The target was 50S ribosomal protein L7 from Clostridiaceae: MSRFLSFLGITRKSGNAVLGYNKNEETLRTGRLHLLIVSKDAAQNTKEKFVKLAGEAGVPLIEDFTPYELGQALGMDEIAVVGIKDAKMAAKLLSIAGQGQENNK

The starting nanobody, numbered sequentially along its chain, was: QLQLVESGGGLVQPGGSLRLSCEASGFISELKGVGWYRQAPGKQRELVAFIYIGGMLVYADSVKGRFTISRDNAKNTVYLQMNSLRPEDTAIYYCAARRYATPSRLAYWGKGTPVTVSS

Predicted complex (target, then binder):
Amino acid sequence: MSRFLSFLGITRKSGNAVLGYNKNEETLRTGRLHLLIVSKDAAQNTKEKFVKLAGEAGVPLIEDFTPYELGQALGMDEIAVVGIKDAKMAAKLLSIAGQGQENNK
Amino acid sequence: QLQLVESGGGLVQPGGSLRLSCEASGFISELKGVGWYRQAPGKQRELVAFIYIGGMLVYADSVKGRFTISRDNAKNTVYLQMNSLRPEDTAIYYCAARRYATPSRLAYWGKGTPVTVSS
């Protein structure tokens, strides 16, 4: 399991992960979300919806991992949308994602 | 068609300081994230420091406490203050920008500014 996914599991164990489409849409309205993770294999309308919502809310968004990978990290079968409520944990996940990362060529 | 131009790189002794600037041709306030990556010879490009819309600051563990990212929207410029420089900070430093309203595969990069830290 990658370093990112291992730390993601910690965010759930500490009560700082928001799970699924509906809860993340609602939590964005409260301004209490600091990072969104949307599976690269999520439905196109889901991806487009959360790209727009994250942009409006000023929340960083990572499009990566399969729903199975996210689910396994979080002790679930599959999940397409995960949010992080804690700012320090969100910054740590973003830092991990940026290590050794190659961006769009 | 955003353009990003870095400056301020150079040769510096260990323990020294350097300030990088990244000037954007478009308004940086419209971007969802802007910051710095670096690439040392033979290594992958890695995140150094990044500012997201909303003000969240993200640093690589290797630079925390030594580097500070900031921006000046009036000058359309992003800065990287690098203190307590070490030889392992030697790299080409790239300014980069992201938009959340577009697919994550879309990123803008500068040409890079070289930084060498050596005795």
């Amino acid at each position: 399991m990658s370093r990112f996914l291992s730390f993601l599991g910690i965010t759930r164990k500490s009560g700082n992960a928001v799970l699924g489409y509906n809860k993340n849409e609602e939590t964005l309205r409260t301004g209490r979300l600091h990072l969104l993770i949307v599976s690269k294999d999520a439905a196109q309308n889901t991806k487009e919806k959360f790209v727009k919502l994250a942009g409006e809310a000023g929340v960083p968004l990572i499009e990566d991992f399969t729903p199975y990978e996210l689910g396994q990290a979080l002790g679930m079968d599959e999940i397409a949308v995960v949010g992080i409520k804690d700012a320090k944990m969100a910054a740590k996940l973003l830092s991990i994602a940026g290590q050794g990362q190659e961006n769009n060529k | 068609q955003l353009q990003l131009v870095e400056s301020g790189g150079g040769l510096v002794q260990p323990g020294g300081s350097l300030r990088l600037s990244c000037e954007a041709s478009g308004f940086i306030s419209e971007l969802k994230g802007v910051g710095w990556y670096r690439q040392a010879p033979g290594k992958q490009r890695e995140l150094v420091a990044f500012i997201y819309i909303g003000g969240m600051l993200v640093y690589a563990d290797s630079v925390k406490g030594r580097f500070t990212i900031s921006r000046d929207n009036a000058k359309n410029t992003v800065y990287l203050q690098m203190n307590s420089l070490r030889p392992e900070d030697t790299a080409i430093y790239y300014c980069a920008a992201r938009r959340y309203a577009t697919p994550s595969r879309l990123a803008y990069w500068g040409k890079g500014t070289p930084v060498t830290v050596s005795s």

All structures and effects on binding were computed with a model, not measured.

## Step 1: Y52->V

We began in the binder's CDR2, where Y52 rested on target P60 and L94. With valine there, predicted affinity fell sharply. No reliable pose emerged; perhaps this short, branched side chain could not reach L94.

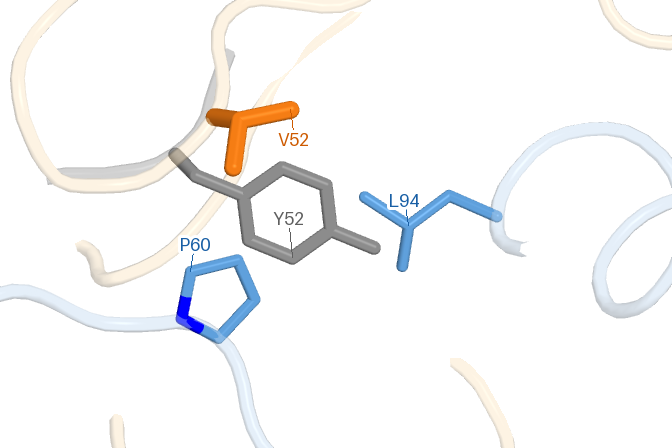
Y52->V beside target P60 and L94, with the old side chain gray, the new one orange and target residues blue. Only one of the repeated predictions is pictured each time, with dashes for its possible hydrogen bonds; the text counts only contacts that most of the models share.

## Step 2: T102->M/P103->Y

In CDR3, T102 had no steady partner and P103 grazed target E63. Changing both was likely neutral for binding, so the working design stayed. Methionine brushed target L61 and tyrosine lay against I62, apparently adding little.

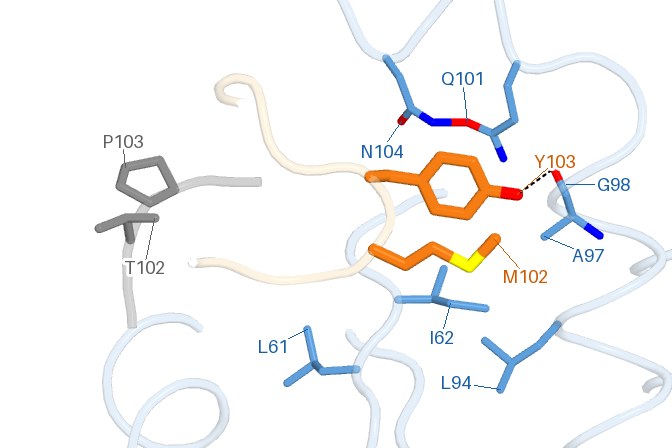
T102->M/P103->Y near target L61 and I62, with the old binder laid onto the new pose.

## Step 3: I53->V/R105->W

The binder's I53 leaned on target G58, while R105 made no lasting contact. Once both were changed, the binder was predicted to hold far more loosely. Without a dependable pose or separate changes, neither could be blamed alone.

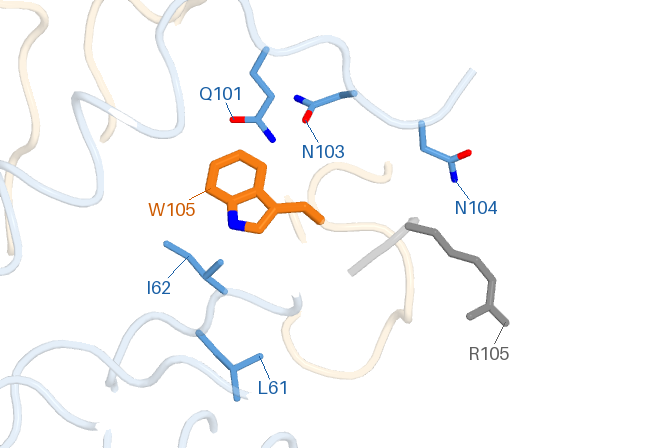
R105->W, laid onto the earlier pose, near target L61, I62 and Q101.

## Step 4: I53->N/V58->L

Here I53, against target G58, changed along with the binder's V58, which nestled among target A91, L94 and S95. All told, the variant was expected to bind much more weakly. Its placement was uncertain; asparagine may have been too polar, or leucine too bulky against that helix.

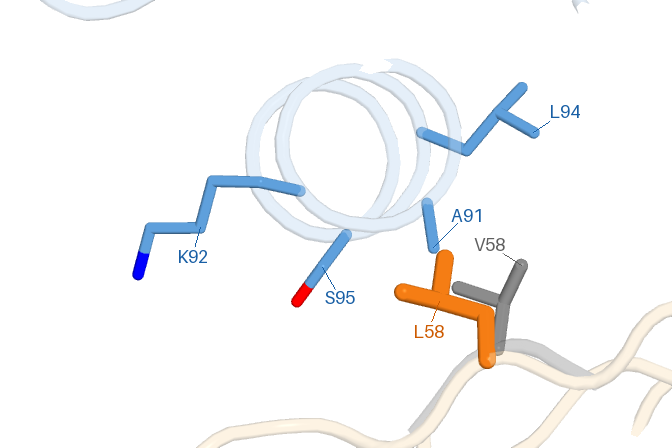
V58->L, laid onto the earlier pose, facing target A91, L94 and S95.

## Step 5: M56->P

M56, in CDR2, touched target H34 and A91. The proline variant, built from the working design, was modelled as by far the weaker binder. It found no convincing pose. Proline lacks both methionine's reach and a backbone NH, so packing or loop shape may have suffered.

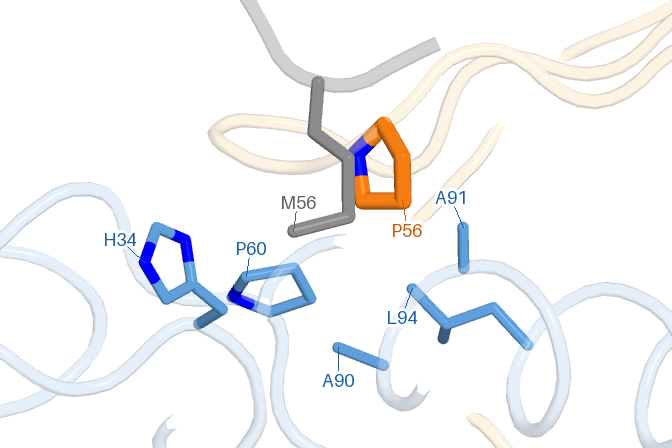
M56->P near target H34, P60 and A91.

## Step 6: M56->F/V58->L

That same methionine became phenylalanine, while V58, on the target helix around L94, became leucine. The computed outcome was a greatly destabilized complex. No clear pose remained, and either bulkier side chain might have crowded the helix.

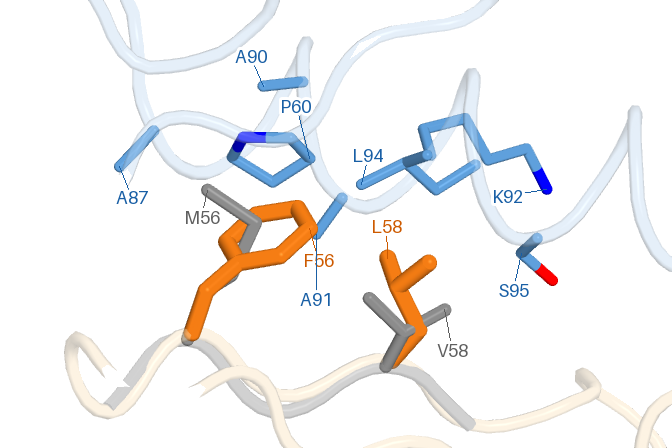
M56->F/V58->L, laid onto the earlier pose, near target P60, A91 and L94.

## Step 7: S104->R

Back in CDR3, S104 only skimmed target E63. With arginine, predicted affinity was about maintained, and the change was not kept. Arginine met target D64, and the binder's M56 reached target A90. Despite the opposite charges, no salt bridge appeared with D64.

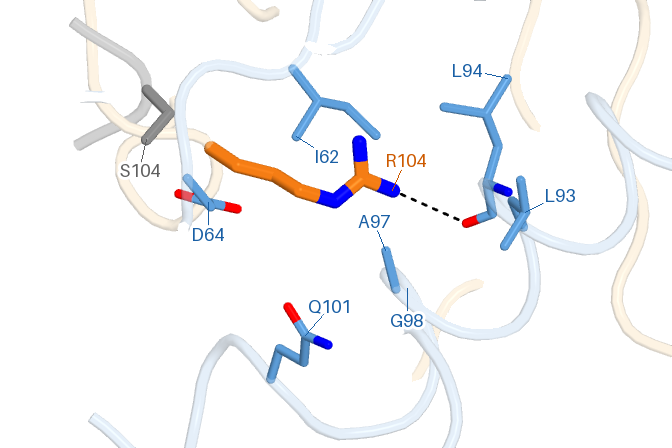
S104->R near target I62 and D64, with the old binder laid onto the new pose.

## Step 8: L106->I

L106, also in CDR3, had no regular contact with the target. Isoleucine was predicted to benefit binding, and it entered the working design.

I106 lay against target Q101 and hydrogen-bonded to it through its own backbone. The pose shifted: framework Y37 gained target G98 and Q101, while the binder's L47 and Y59 lost hydrogen bonds to target G98 and S95. Branching nearer the backbone may have repositioned the loop.

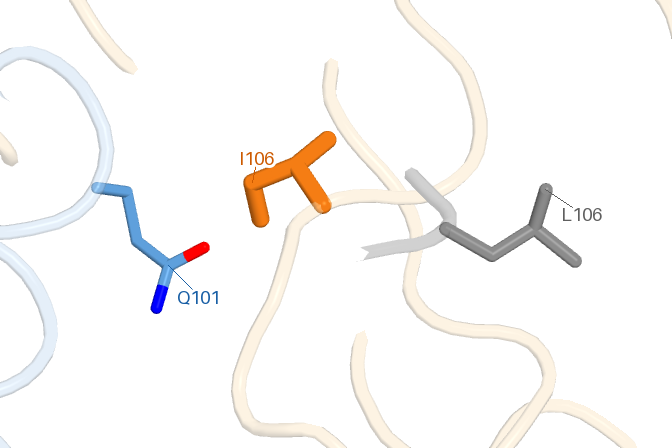
L106->I beside target Q101.

## Step 9: L57->F

The binder's L57 made only glancing contact with target A91. Once phenylalanine replaced it, modelled binding became far looser. There was no trustworthy pose, and so slight a contact did not explain the loss.

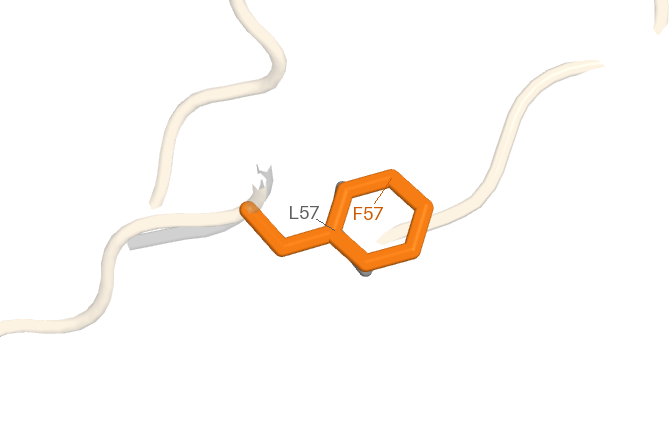
L57->F, with no target residue close enough to draw.

## Step 10: M56->P/S104->E

By now M56 sat against target H34, A90, A91 and L94, and the backbone of S104 hydrogen-bonded to target Q101. Overall, the double variant was predicted to bind much more weakly. It could not be placed reliably. Proline had been damaging alone, so this said little about glutamate.

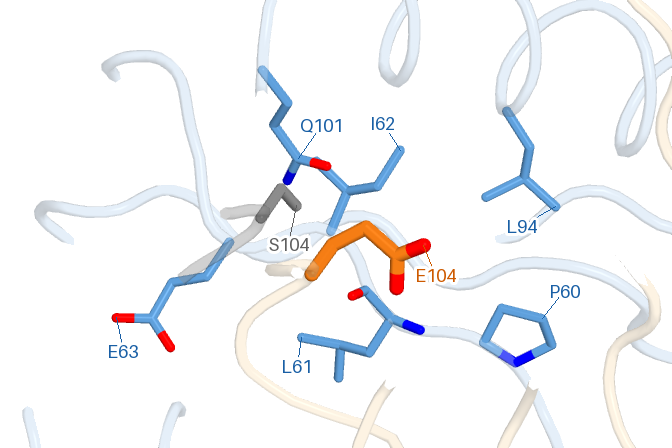
S104->E near target I62, E63 and Q101.

## Step 11: I53->D/V58->L

I53 now covered target G58 and P60, and V58 still met target A91, L94 and S95. Against the working design, this variant was computed to be much the weaker binder. No pose was dependable. A charge on a nonpolar patch could have been costly, but leucine again confounded the reading.

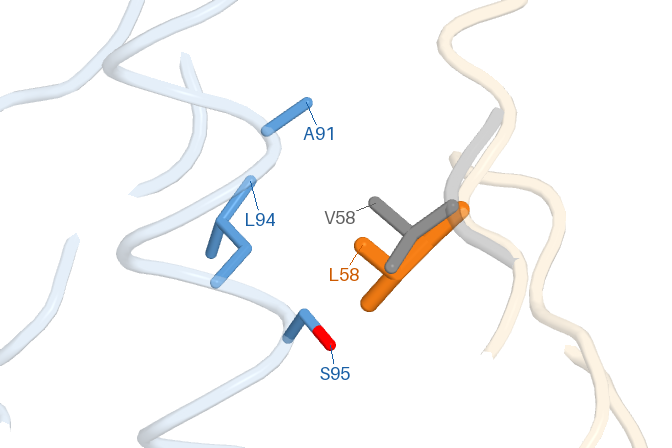
V58->L, laid onto the earlier pose, beside target A91, L94 and S95.

## Step 12: Y52->E

We returned to Y52, still on target P60 and L94. Glutamate left the complex's predicted stability about unchanged, and tyrosine stayed.

E52 kept only L94. In a shifted pose, the binder lost its Y37 contacts but regained the L47 and Y59 hydrogen bonds and a salt bridge from D61 to target R3, which perhaps compensated. Set beside valine, tried in an earlier background, this suggested that reach mattered more than the ring.

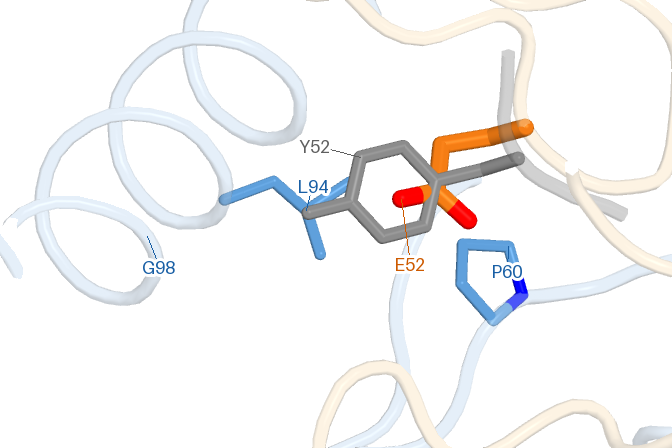
Y52->E near target P60, L94 and G98.

## Step 13: G54->S/V58->I

The binder's G54 just brushed target G58, while V58 sat on the helix at target A91, L94 and S95. The pair was likely very detrimental to binding. No credible pose resulted. Every variant replacing V58 had fared badly, hinting at a snug fit, though none changed it alone.

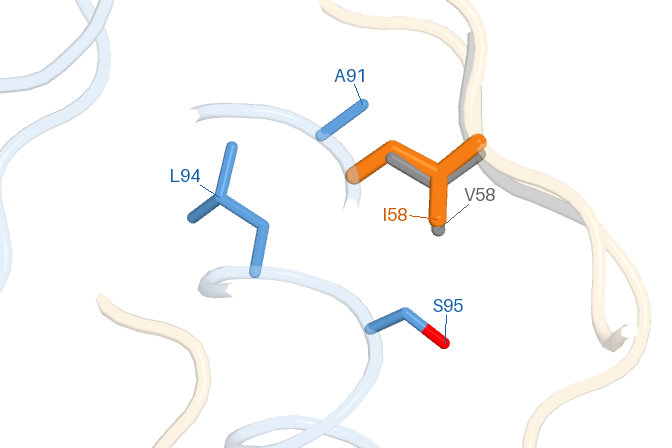
V58->I against target A91, L94 and S95.

## Step 14: G54->T/R98->S

G54, at the edge of target G58, now changed with CDR3's R98, which grazed target L61. Predicted affinity increased, and both changes were carried forward.

Threonine settled onto target G58, while serine had no steady partner. The pose moved, trading the binder's Y37 contacts for hydrogen bonds from K32, L47 and Y59 to target G55, G98 and S95, respectively. Either the added packing or the removal of a bulky arginine could have helped.

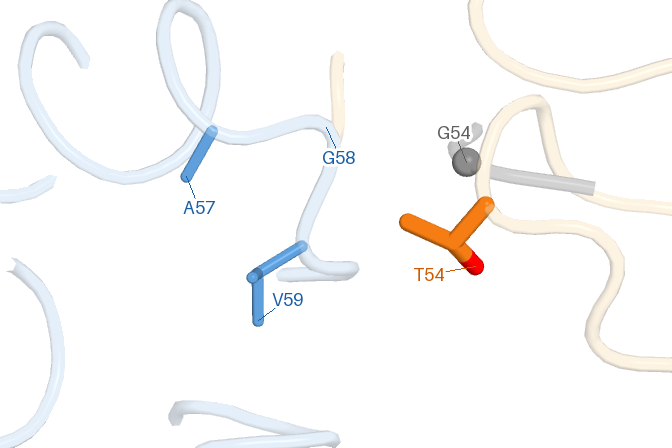
G54->T beside target A57, G58 and V59.

## Step 15: T54->G/P103->R

Next T54, on target G58, reverted to glycine, and P103, by now resting on target L94, became arginine. With both in place, the binder was predicted to grip more tightly, and this became the working design.

R103 hydrogen-bonded to the backbone of target L94, while G54 scarcely met target G58. As the pose shifted, the binder's Y100 reached target V51 and T102 bonded to the backbone of target L61, although some contacts went, including the L47 hydrogen bond. Replacing proline may have freed CDR3 to settle, but the two changes were not separated.

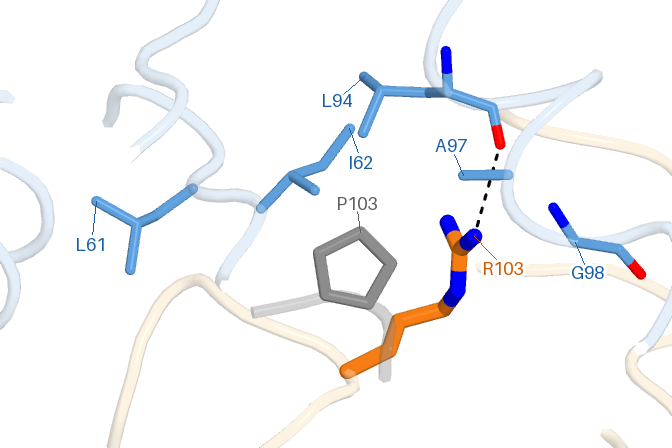
P103->R near target L94, A97 and G98.

## Step 16: T102->A

T102 now lay on target L61 and hydrogen-bonded to its backbone. All told, the alanine variant was expected to bind more weakly. In a shifted pose, A102 touched target A54 and made a main-chain bond with L61, which apparently could not replace threonine's hydroxyl and packing.

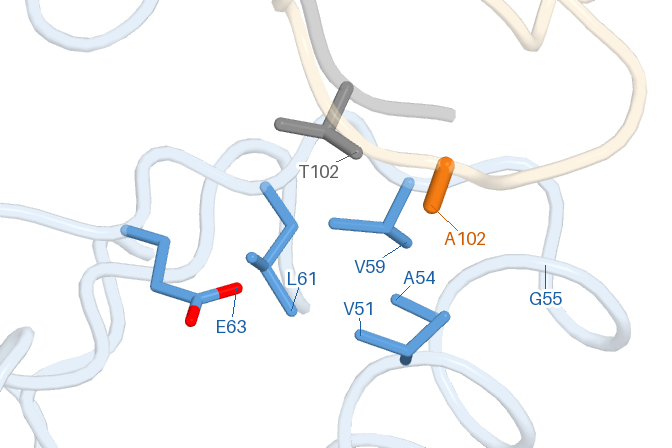
T102->A near target A54 and L61.

## Step 17: R103->L

R103 donated a hydrogen bond to the backbone of target L94. The leucine variant was modelled as a far weaker binder than the working design. Leucine merely skimmed target L61, L94, A97 and G98. Despite gains elsewhere, the binder's M56 lost target P60 and L94, and Y100 lost target V51. Arginine's long polar reach probably anchored this pose.

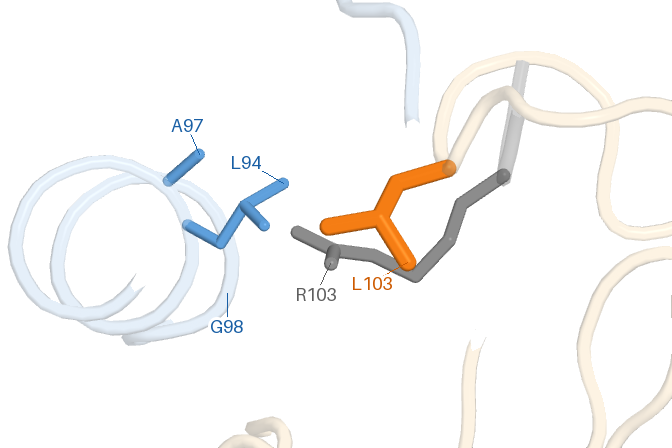
R103->L beside target L94, A97 and G98.

## Step 18: A101->T

The binder's A101 paired with target L61, backbone to backbone. The computed outcome of threonine was a more stable complex, and it was kept. T101 preserved that pairing, pressed against target G58 and V59, and hydrogen-bonded to the V59 backbone. Its methyl and hydroxyl plausibly suited a loop offering both packing surface and exposed backbone.

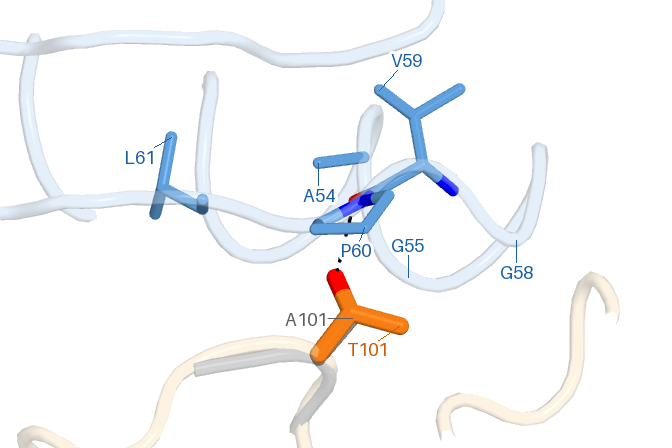
A101->T near target G58, V59 and L61.

## The resulting design

The best design carried R98->S/A101->T/P103->R/L106->I and was predicted to bind far better than the start, with a confidently modelled interface: QLQLVESGGGLVQPGGSLRLSCEASGFISELKGVGWYRQAPGKQRELVAFIYIGGMLVYADSVKGRFTISRDNAKNTVYLQMNSLRPEDTAIYYCAASRYTTRSRIAYWGKGTPVTVSS

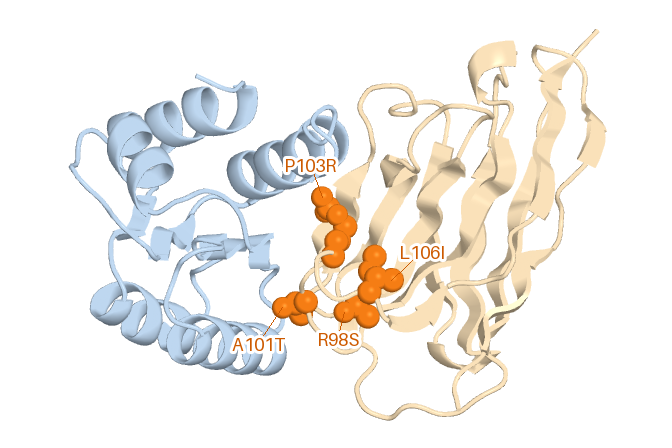
The whole final complex, with the target pale blue, the binder pale orange and side chains that differ from the start as orange spheres.

So what did this target want? In CDR3, the predictions favored side chains that hydrogen-bonded to target backbone: threonines at 101 and 102 along V59 and L61, and arginine at 103 reaching L94. Isoleucine was preferred to leucine at 106, while serine at 98 was never assessed alone. In the final model, the binder's Y100 also covered target V51, R105 formed salt bridges with target E48 and E63, and framework D61 did so with target R3 and K92.

In CDR2, the predictions favored keeping the fit against target P60 and the helix from A91 to S95: a side chain long enough at 52, methionine at 56 and, on evidence from paired changes only, isoleucine at 53 and valine at 58. They argued against valine at 52, proline at 56, phenylalanine at 57 and, once CDR3 had settled, nonpolar replacements for the hydrogen-bond donors at 102 and 103.